# Mutating an antibody Fv against a YlxR domain-containing protein

The target was a YlxR domain-containing protein from [Eubacterium] infirmum: MSKEKPMRRCIACMESKAQDELFRLVDEGETISFDFTRRKAGRGAYVCKCKDCFDRACNKRAFERVFKRKISQANIEMLRGEFDAKIQV

The starting Fv, numbered sequentially along each chain, was: VH: EVQLVESGGGLVQPGRSLRLSCTTSGFTFSDYFMSWFRQAPGKGLEWVGFIIIKAYGGTAEYAAFVKGRFTISRDDSRSIAYLQMTSLKPEDTAVYYCSRLDKPHWIPDYWGQGTLVTVSS VL: DILMTQTPLSLSVTPGQPASISCKSSQSLVRSGSITWLYWYLQKPGQSPQLLIYEASNRASGVPERFSGSGSGTDFTLKIRRVEAEDVGVYYCMQSLEDSPTFGQGTKVEIK

Structure prediction before any mutation:
Amino acid sequence: MSKEKPMRRCIACMESKAQDELFRLVDEGETISFDFTRRKAGRGAYVCKCKDCFDRACNKRAFERVFKRKISQANIEMLRGEFDAKIQV
Amino acid sequence: EVQLVESGGGLVQPGRSLRLSCTTSGFTFSDYFMSWFRQAPGKGLEWVGFIIIKAYGGTAEYAAFVKGRFTISRDDSRSIAYLQMTSLKPEDTAVYYCSRLDKPHWIPDYWGQGTLVTVSS
Amino acid sequence: DILMTQTPLSLSVTPGQPASISCKSSQSLVRSGSITWLYWYLQKPGQSPQLLIYEASNRASGVPERFSGSGSGTDFTLKIRRVEAEDVGVYYCMQSLEDSPTFGQGTKVEIK
Repeated sequence: MSKEKPMRRCIACMESKAQDELFRLVDEGETISFDFTRRKAGRGAYVCKCKDCFDRACNKRAFERVFKRKISQANIEMLRGEFDAKIQV
Repeated sequence: EVQLVESGGGLVQPGRSLRLSCTTSGFTFSDYFMSWFRQAPGKGLEWVGFIIIKAYGGTAEYAAFVKGRFTISRDDSRSIAYLQMTSLKPEDTAVYYCSRLDKPHWIPDYWGQGTLVTVSS
Repeated sequence: DILMTQTPLSLSVTPGQPASISCKSSQSLVRSGSITWLYWYLQKPGQSPQLLIYEASNRASGVPERFSGSGSGTDFTLKIRRVEAEDVGVYYCMQSLEDSPTFGQGTKVEIK
């Protein structure tokens, strides 16, 4: 019996996808950050590796709903920079 | 087939309370945000508030003009959304609509037929 | 709140002729990325609203090709290439950039 890839729901499009199709974010207390290596502890949120899903999540405050707190504009800009850099690679 | 049916409207005196129900069928209710809108006679559409899914905490947000007087709730086991209105004013007179918010746009895609609330002495 | 202003408020059209409705927002409806959070609804007489155009220019499922949306930033237009009798009703633009959506005042389209 082969192992199936873990499935997670993108917080923007709400579709279930294999984890390798998604970026993981975690709440580290003072900031929300990406967890590209899957090593960070805590509750995770997931978003598709696509600009459309990331833009929708930011525009509609999806991260705030999942993590149940306000997220500063500076934090959102940091996440945008990291996302854009990672997608280029 | 997606269906939404509002009920509970009627004539009510100012200062009184009324609960509206939105009975739904044809979709997985627990997966969708639900919203209430209203339309005063001869006037345009106005957003009242929405409630998010229980998986994200089931919290509600409201337009500034109704905050504190109205409460939106949901019963996922019965596939019903509610609008509890208190301290009603004549300016609350309107047809009230419930709507499902689609995925991934989170905008109203299906609306009920509406239920009329008249606030008059 | 984002203010949405529609012009004209009333429009009387001969069947088969074009119609054009303008919608202006008090601020840009693009926050980040390429998504324009502008939507058009039609409320036919005695009916609840129905979605016509999503994200400024995309027709919703089942909407005839005679309807088209355009615009960017703060200025948007809905066009009906050839108005038919079934197109009568009140047209609303709506923004959903904020979680608190707002509608324009509505444009009543009638056949003359």

All structures and binding effects here came from computational prediction, not measurement.

## Design 1

G to R at VL position 33, in CDR-L1, replaced a glycine that grazed the target's helical D55. The mutation was computed to be unfavorable, and the starting Fv remained the incumbent. No reliable pose emerged. Arginine could in principle pair with aspartate, but may have been too long for this spot.

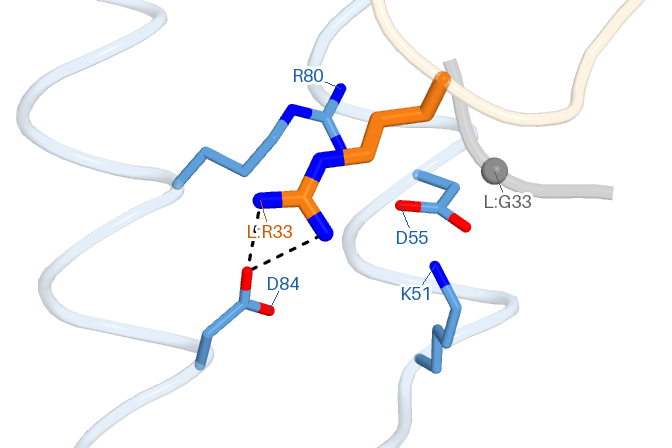
G to R at VL position 33 near target K51, D55, R80 and D84, with the old residue gray, the new orange and the target's blue. The close-ups each come from a single predicted structure, whose polar contacts are dashed; the discussion ignores those that don't recur across predictions.

## Design 2

A to F at VH position 55 enlarged a CDR-H2 residue that had no consistent target contact. Computed binding went up, making this the incumbent. The ring lay against target strand residues R9 and M14, probably covering nonpolar surface beyond alanine's reach. VH Y56 also gained a hydrogen bond to the target's I11 backbone, although VH K103 and W106 lost some packing.

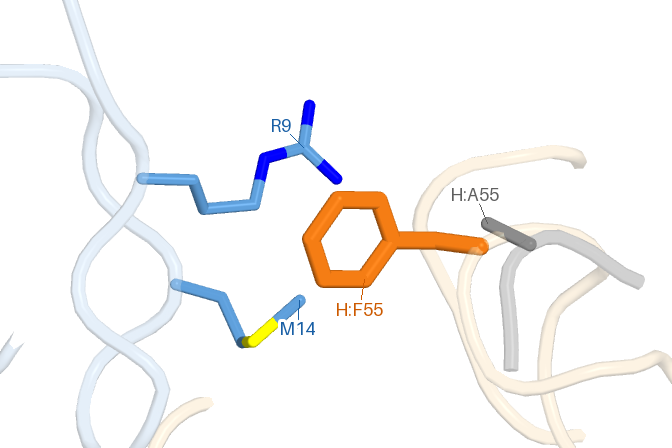
A to F at VH position 55, with target R9 and M14.

## Design 3

I to Y at VH position 53 accompanied I to V at VL position 35. The first isoleucine brushed target R9 and M14, while the second rested on helical D55 and R56. The predicted effect was strongly negative, and both were discarded. Without a dependable pose, crowding by tyrosine could not be distinguished from lost packing by the shorter valine.

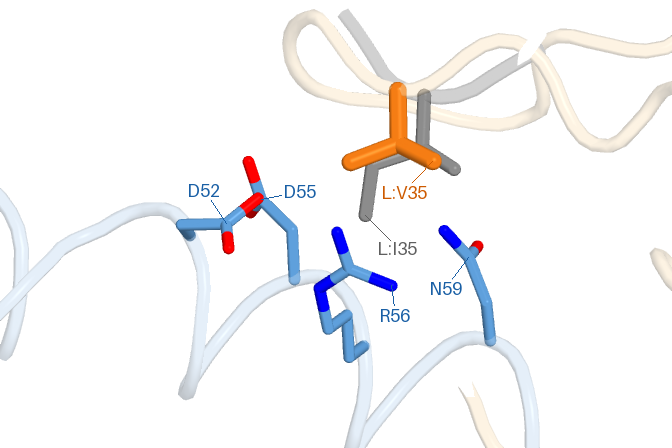
I to V at VL position 35, with target D52, D55, R56 and N59.

## Design 4

This design combined I to M at VH position 52, Y to G at VH position 56 and S to E at VL position 96. VH I52 skimmed target R65, and Y56 hydrogen-bonded to the target's I11 backbone while covering M14, R65 and V66. The backbone of VL S96, in CDR-L3, bonded to target K60.

Computed binding fell sharply, so the incumbent stood. Neither new VH residue kept a stable contact. VL E96 formed a salt bridge with target K60, but CDR-L1 lost hydrogen bonds to target N59. Stripping away the tyrosine ring was a plausible, though not isolated, cause.

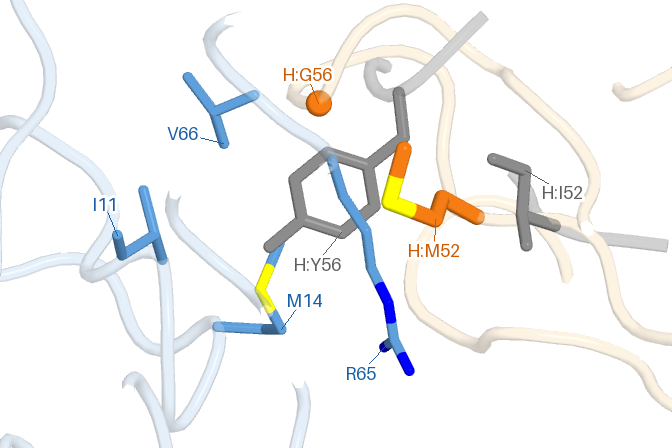
Y to G at VH position 56 and I to M at VH position 52, with target I11, M14, R65 and V66.

## Design 5

G to L at VH position 57 and G to I at VL position 33 replaced glycines lying lightly against target K68 and D55, respectively. The pair was computed to be highly unfavorable and was dropped. The pose was uncertain. Glycine permits tight turns and close approaches, which either branched side chain might have prevented.

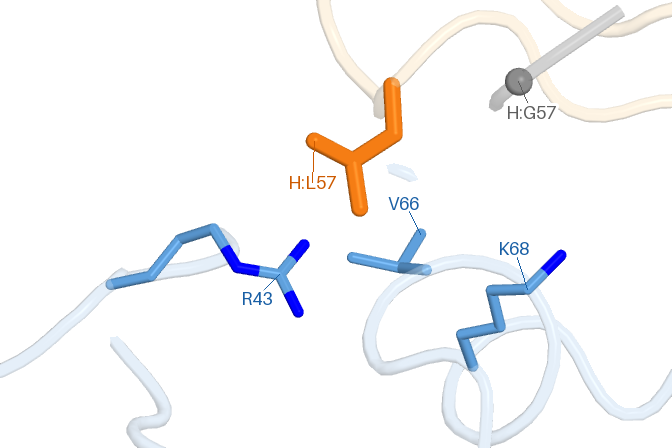
G to L at VH position 57, with target R43, V66 and K68.

## Design 6

Y to L at VH position 56 came with H to R at VH position 105, in CDR-H3. The tyrosine spanned target I11, M14, R65 and V66, whereas the histidine hardly reached R56. The predicted effect was positive, and both mutations entered the incumbent.

VH L56 kept nonpolar contact with target M14, and its backbone hydrogen-bonded to K68. VH R105 remained peripheral, while neighboring W106 gained a bond to the target's A12 backbone. The loops may have settled better, but neither mutation could be credited alone.

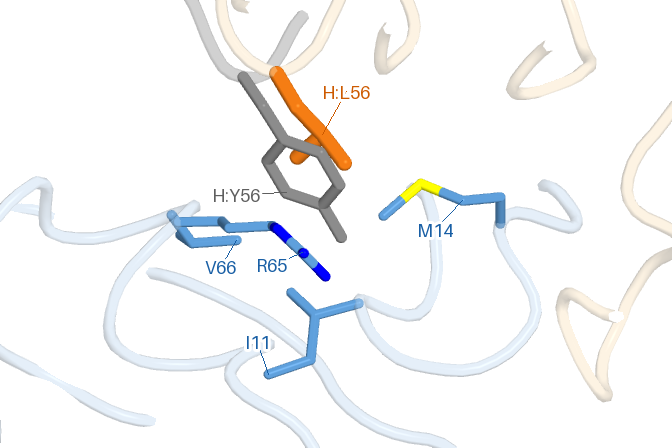
Y to L at VH position 56, with target I11, M14, R65 and V66.

## Design 7

The mutations were F to N at VH position 33, I to T at VH position 52 and R to S at VL position 31. VH F33 grazed target R65, and I52 packed against it. VL R31 lay on target N59, hydrogen-bonding to its backbone.

Computed binding rose, and all three were carried forward. VH N33 and VL S31 made only glancing contacts, while VH T52 still met target R65. VH F50 now reached R65 too, and VH F55 traded target M14 for C10 and I11. Smaller side chains perhaps let these rings seat differently.

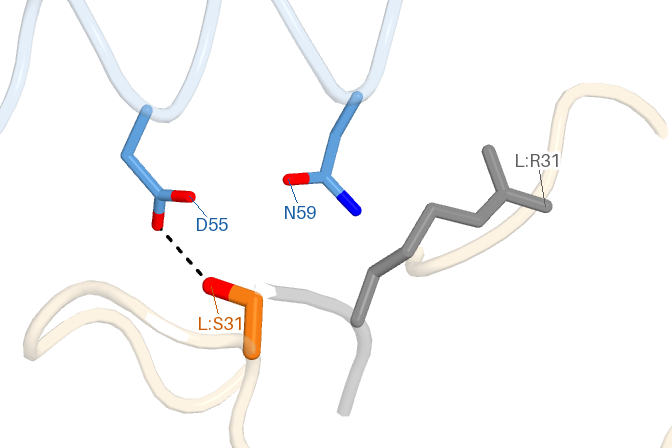
R to S at VL position 31, with target D55 and N59.

## Design 8

F to N at VH position 50 and P to E at VH position 104 joined S to H at VL position 31. VH F50 leaned on target R65, the P104 backbone bonded to target R56, and VL S31 brushed target N59.

Together they were computed to be very unfavorable, and none was kept. All the replacements made only faint contacts, and VH K103 lost its salt bridge to target E15. Losing the aromatic cover on R65 may have contributed.

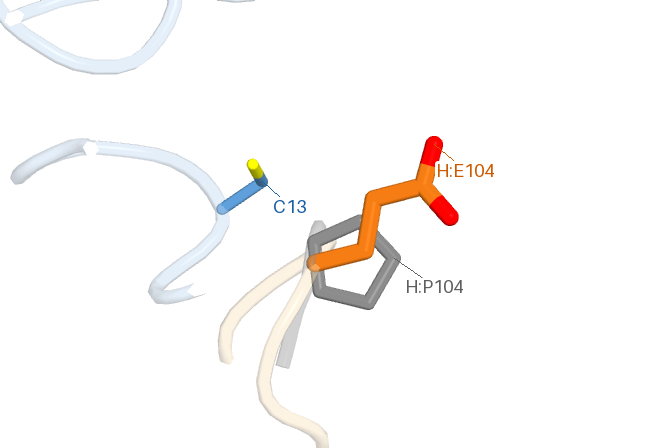
P to E at VH position 104, with target C13.

## Design 9

F to L at VH position 55 was paired with P to S at VH position 104. The phenylalanine covered target R9, C10 and I11, and the proline's backbone bonded to R56. Computed binding was essentially unchanged, so the incumbent stayed. Leucine still packed against target R9 and I11, and serine met C13. This suggested that another sizable hydrophobe could serve at VH 55, and that the proline was not essential.

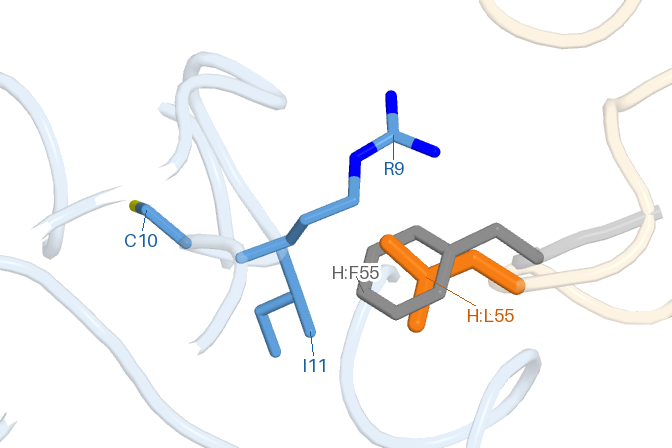
F to L at VH position 55, with target R9, C10 and I11.

## Design 10

K to R at VH position 103 altered a lysine that lay along target M14 and formed a salt bridge with E15. The predicted effect was neutral, and lysine was retained. Arginine preserved both interactions and added a hydrogen bond to the M14 backbone. It also approached the target's positive R9, where repulsion may have canceled the gain.

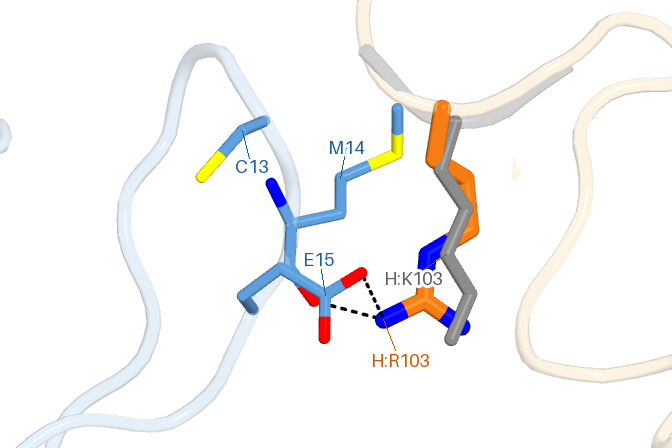
K to R at VH position 103, with target C13, M14 and E15.

## Design 11

L to Y at VH position 56 and R to H at VH position 105 restored the starting residues. The leucine packed against target I11 and M14, while the arginine skimmed R56 and K60. Computed binding held about level, leaving the incumbent in place.

Tyrosine regained its broad footprint and histidine hydrogen-bonded to target R56, but VH K103 lost its salt bridge to target E15. The advantage seen in design 6 apparently depended on the surrounding sequence.

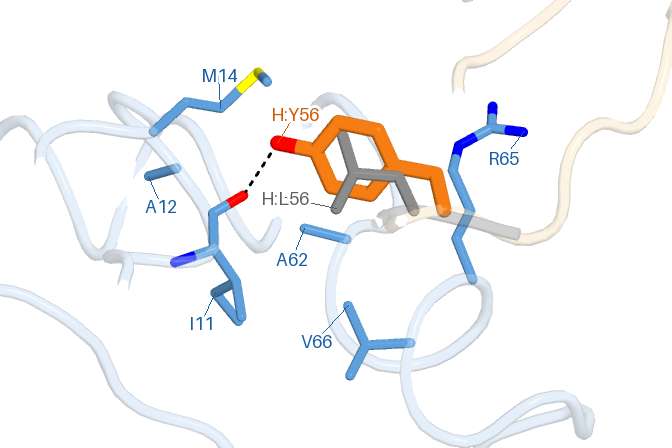
L to Y at VH position 56, with target I11, A12, M14, A62, R65 and V66.

## Design 12

K to Y at VH position 103, R to H at VH position 105 and G to N at VL position 33 came together. The lysine engaged target M14 and E15, the arginine grazed R56 and K60, and the glycine brushed K51, D55 and R80.

Computed binding went down, and the set was rejected. VH H105 and VL N33 hydrogen-bonded to target R56 and D55, respectively. VH Y103 kept target M14 but gave up the E15 salt bridge, while VH I53 and W106 slipped off M14. Since design 11 tolerated losing that bridge, its loss alone was an unconvincing explanation.

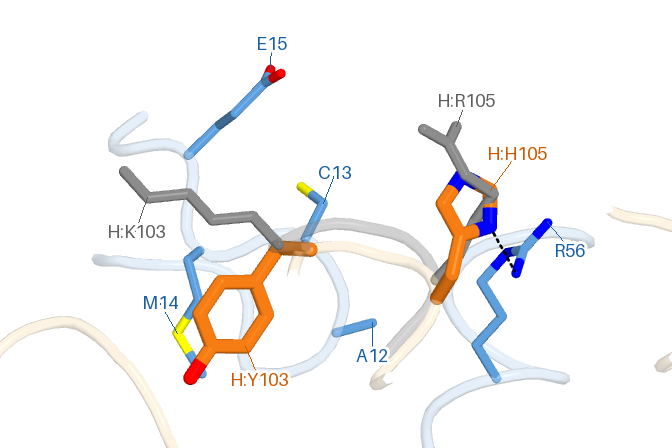
K to Y at VH position 103 and R to H at VH position 105, with target A12, C13, M14, E15 and R56.

## Design 13

S to N at VL position 96 and P to A at VL position 101 both lay in CDR-L3. The serine hydrogen-bonded to target K60 through its side chain and backbone, while the proline had no lasting contact. The pair was computed to be favorable and joined the incumbent.

VL N96 kept only the backbone bond, but the VL E98 backbone now also bonded to target K60, and VH L56 packed against target R65. A subtly reshaped loop may have presented its backbone better.

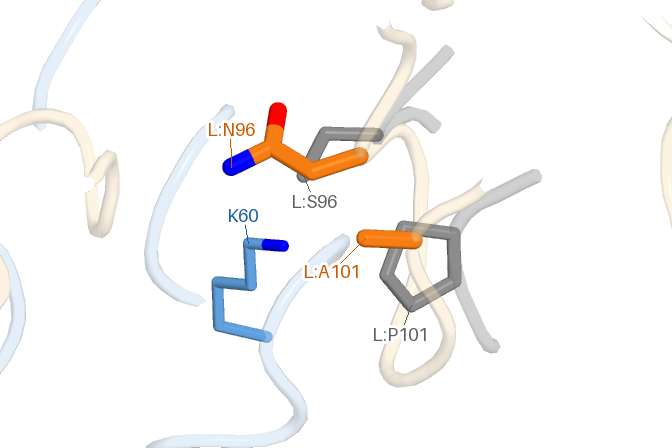
S to N at VL position 96 and P to A at VL position 101, with target K60.

## Design 14

R to Y at VH position 105 and W to R at VH position 106 accompanied G to F at VL position 33. The arginine hardly met target R56, the tryptophan covered M14 and K60, and the glycine's backbone bonded to D55.

The predicted effect was severely negative, and the incumbent was kept. No trustworthy pose was found. Replacing tryptophan with a positive charge beside target K60 could have hurt, as could added bulk at VL 33.

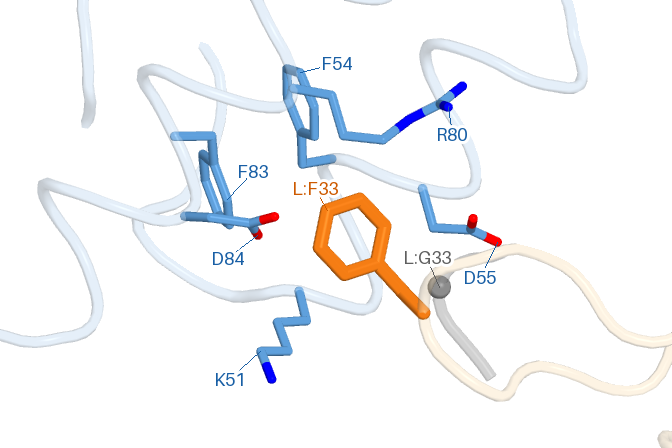
G to F at VL position 33, with target K51, F54, D55, R80, F83 and D84.

## Design 15

F to E at VH position 55 replaced the ring resting on target R9, C10 and I11. Computed binding dropped, so phenylalanine stayed. Glutamate formed a salt bridge with R9 but left C10 and I11, and VH L56 lost target R65. The charge pair apparently could not repay the lost nonpolar packing.

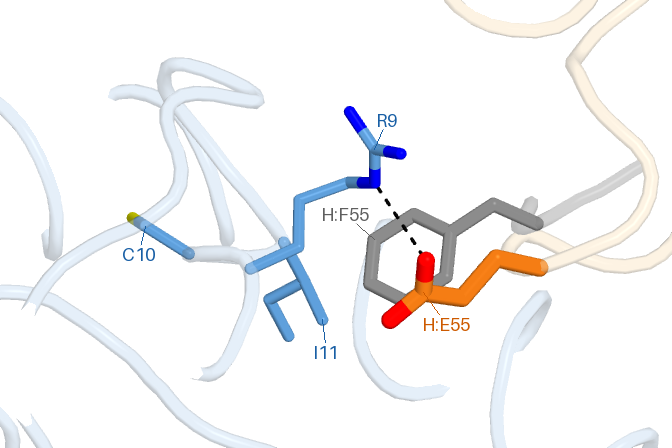
F to E at VH position 55, with target R9, C10 and I11.

## What the predictions favored

Design 13 was the best overall, with a confidently modelled interface and computed binding far above the start: VH: EVQLVESGGGLVQPGRSLRLSCTTSGFTFSDYNMSWFRQAPGKGLEWVGFITIKFLGGTAEYAAFVKGRFTISRDDSRSIAYLQMTSLKPEDTAVYYCSRLDKPRWIPDYWGQGTLVTVSS VL: DILMTQTPLSLSVTPGQPASISCKSSQSLVSSGSITWLYWYLQKPGQSPQLLIYEASNRASGVPERFSGSGSGTDFTLKIRRVEAEDVGVYYCMQNLEDSATFGQGTKVEIK

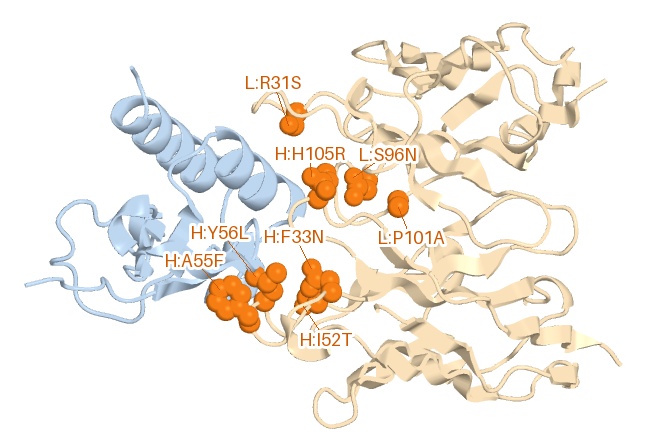
The final complex, with the target pale blue, the Fv pale orange and mutated side chains as orange spheres.

The predictions favored hydrophobic cover over target R9, C10, I11 and M14. The clearest support was for phenylalanine at VH 55, with leucine a possible substitute. Leucine or tyrosine suited VH 56, and lysine or arginine suited VH 103. VH F50 and T52 packed against target R65, and VH W106 against M14 and K60.

Along the target's helical D52 to K60 stretch, the final model used VL I35 and W37 for packing and the CDR-L3 backbone for hydrogen bonds. Acidic residues, never mutated here, met the target's arginines: VH D31 paired with R9, VL E55 with R56, and VH E61 and VL D99 with R61 and R65.

The predictions argued against trading hydrophobic packing for a salt bridge at VH 55, and favored keeping glycine at VL 33. More tentatively, since those mutations came in groups, they discouraged glycine at VH 56, added bulk at VH 53 or 57, and removing the rings at VH 50 or 106.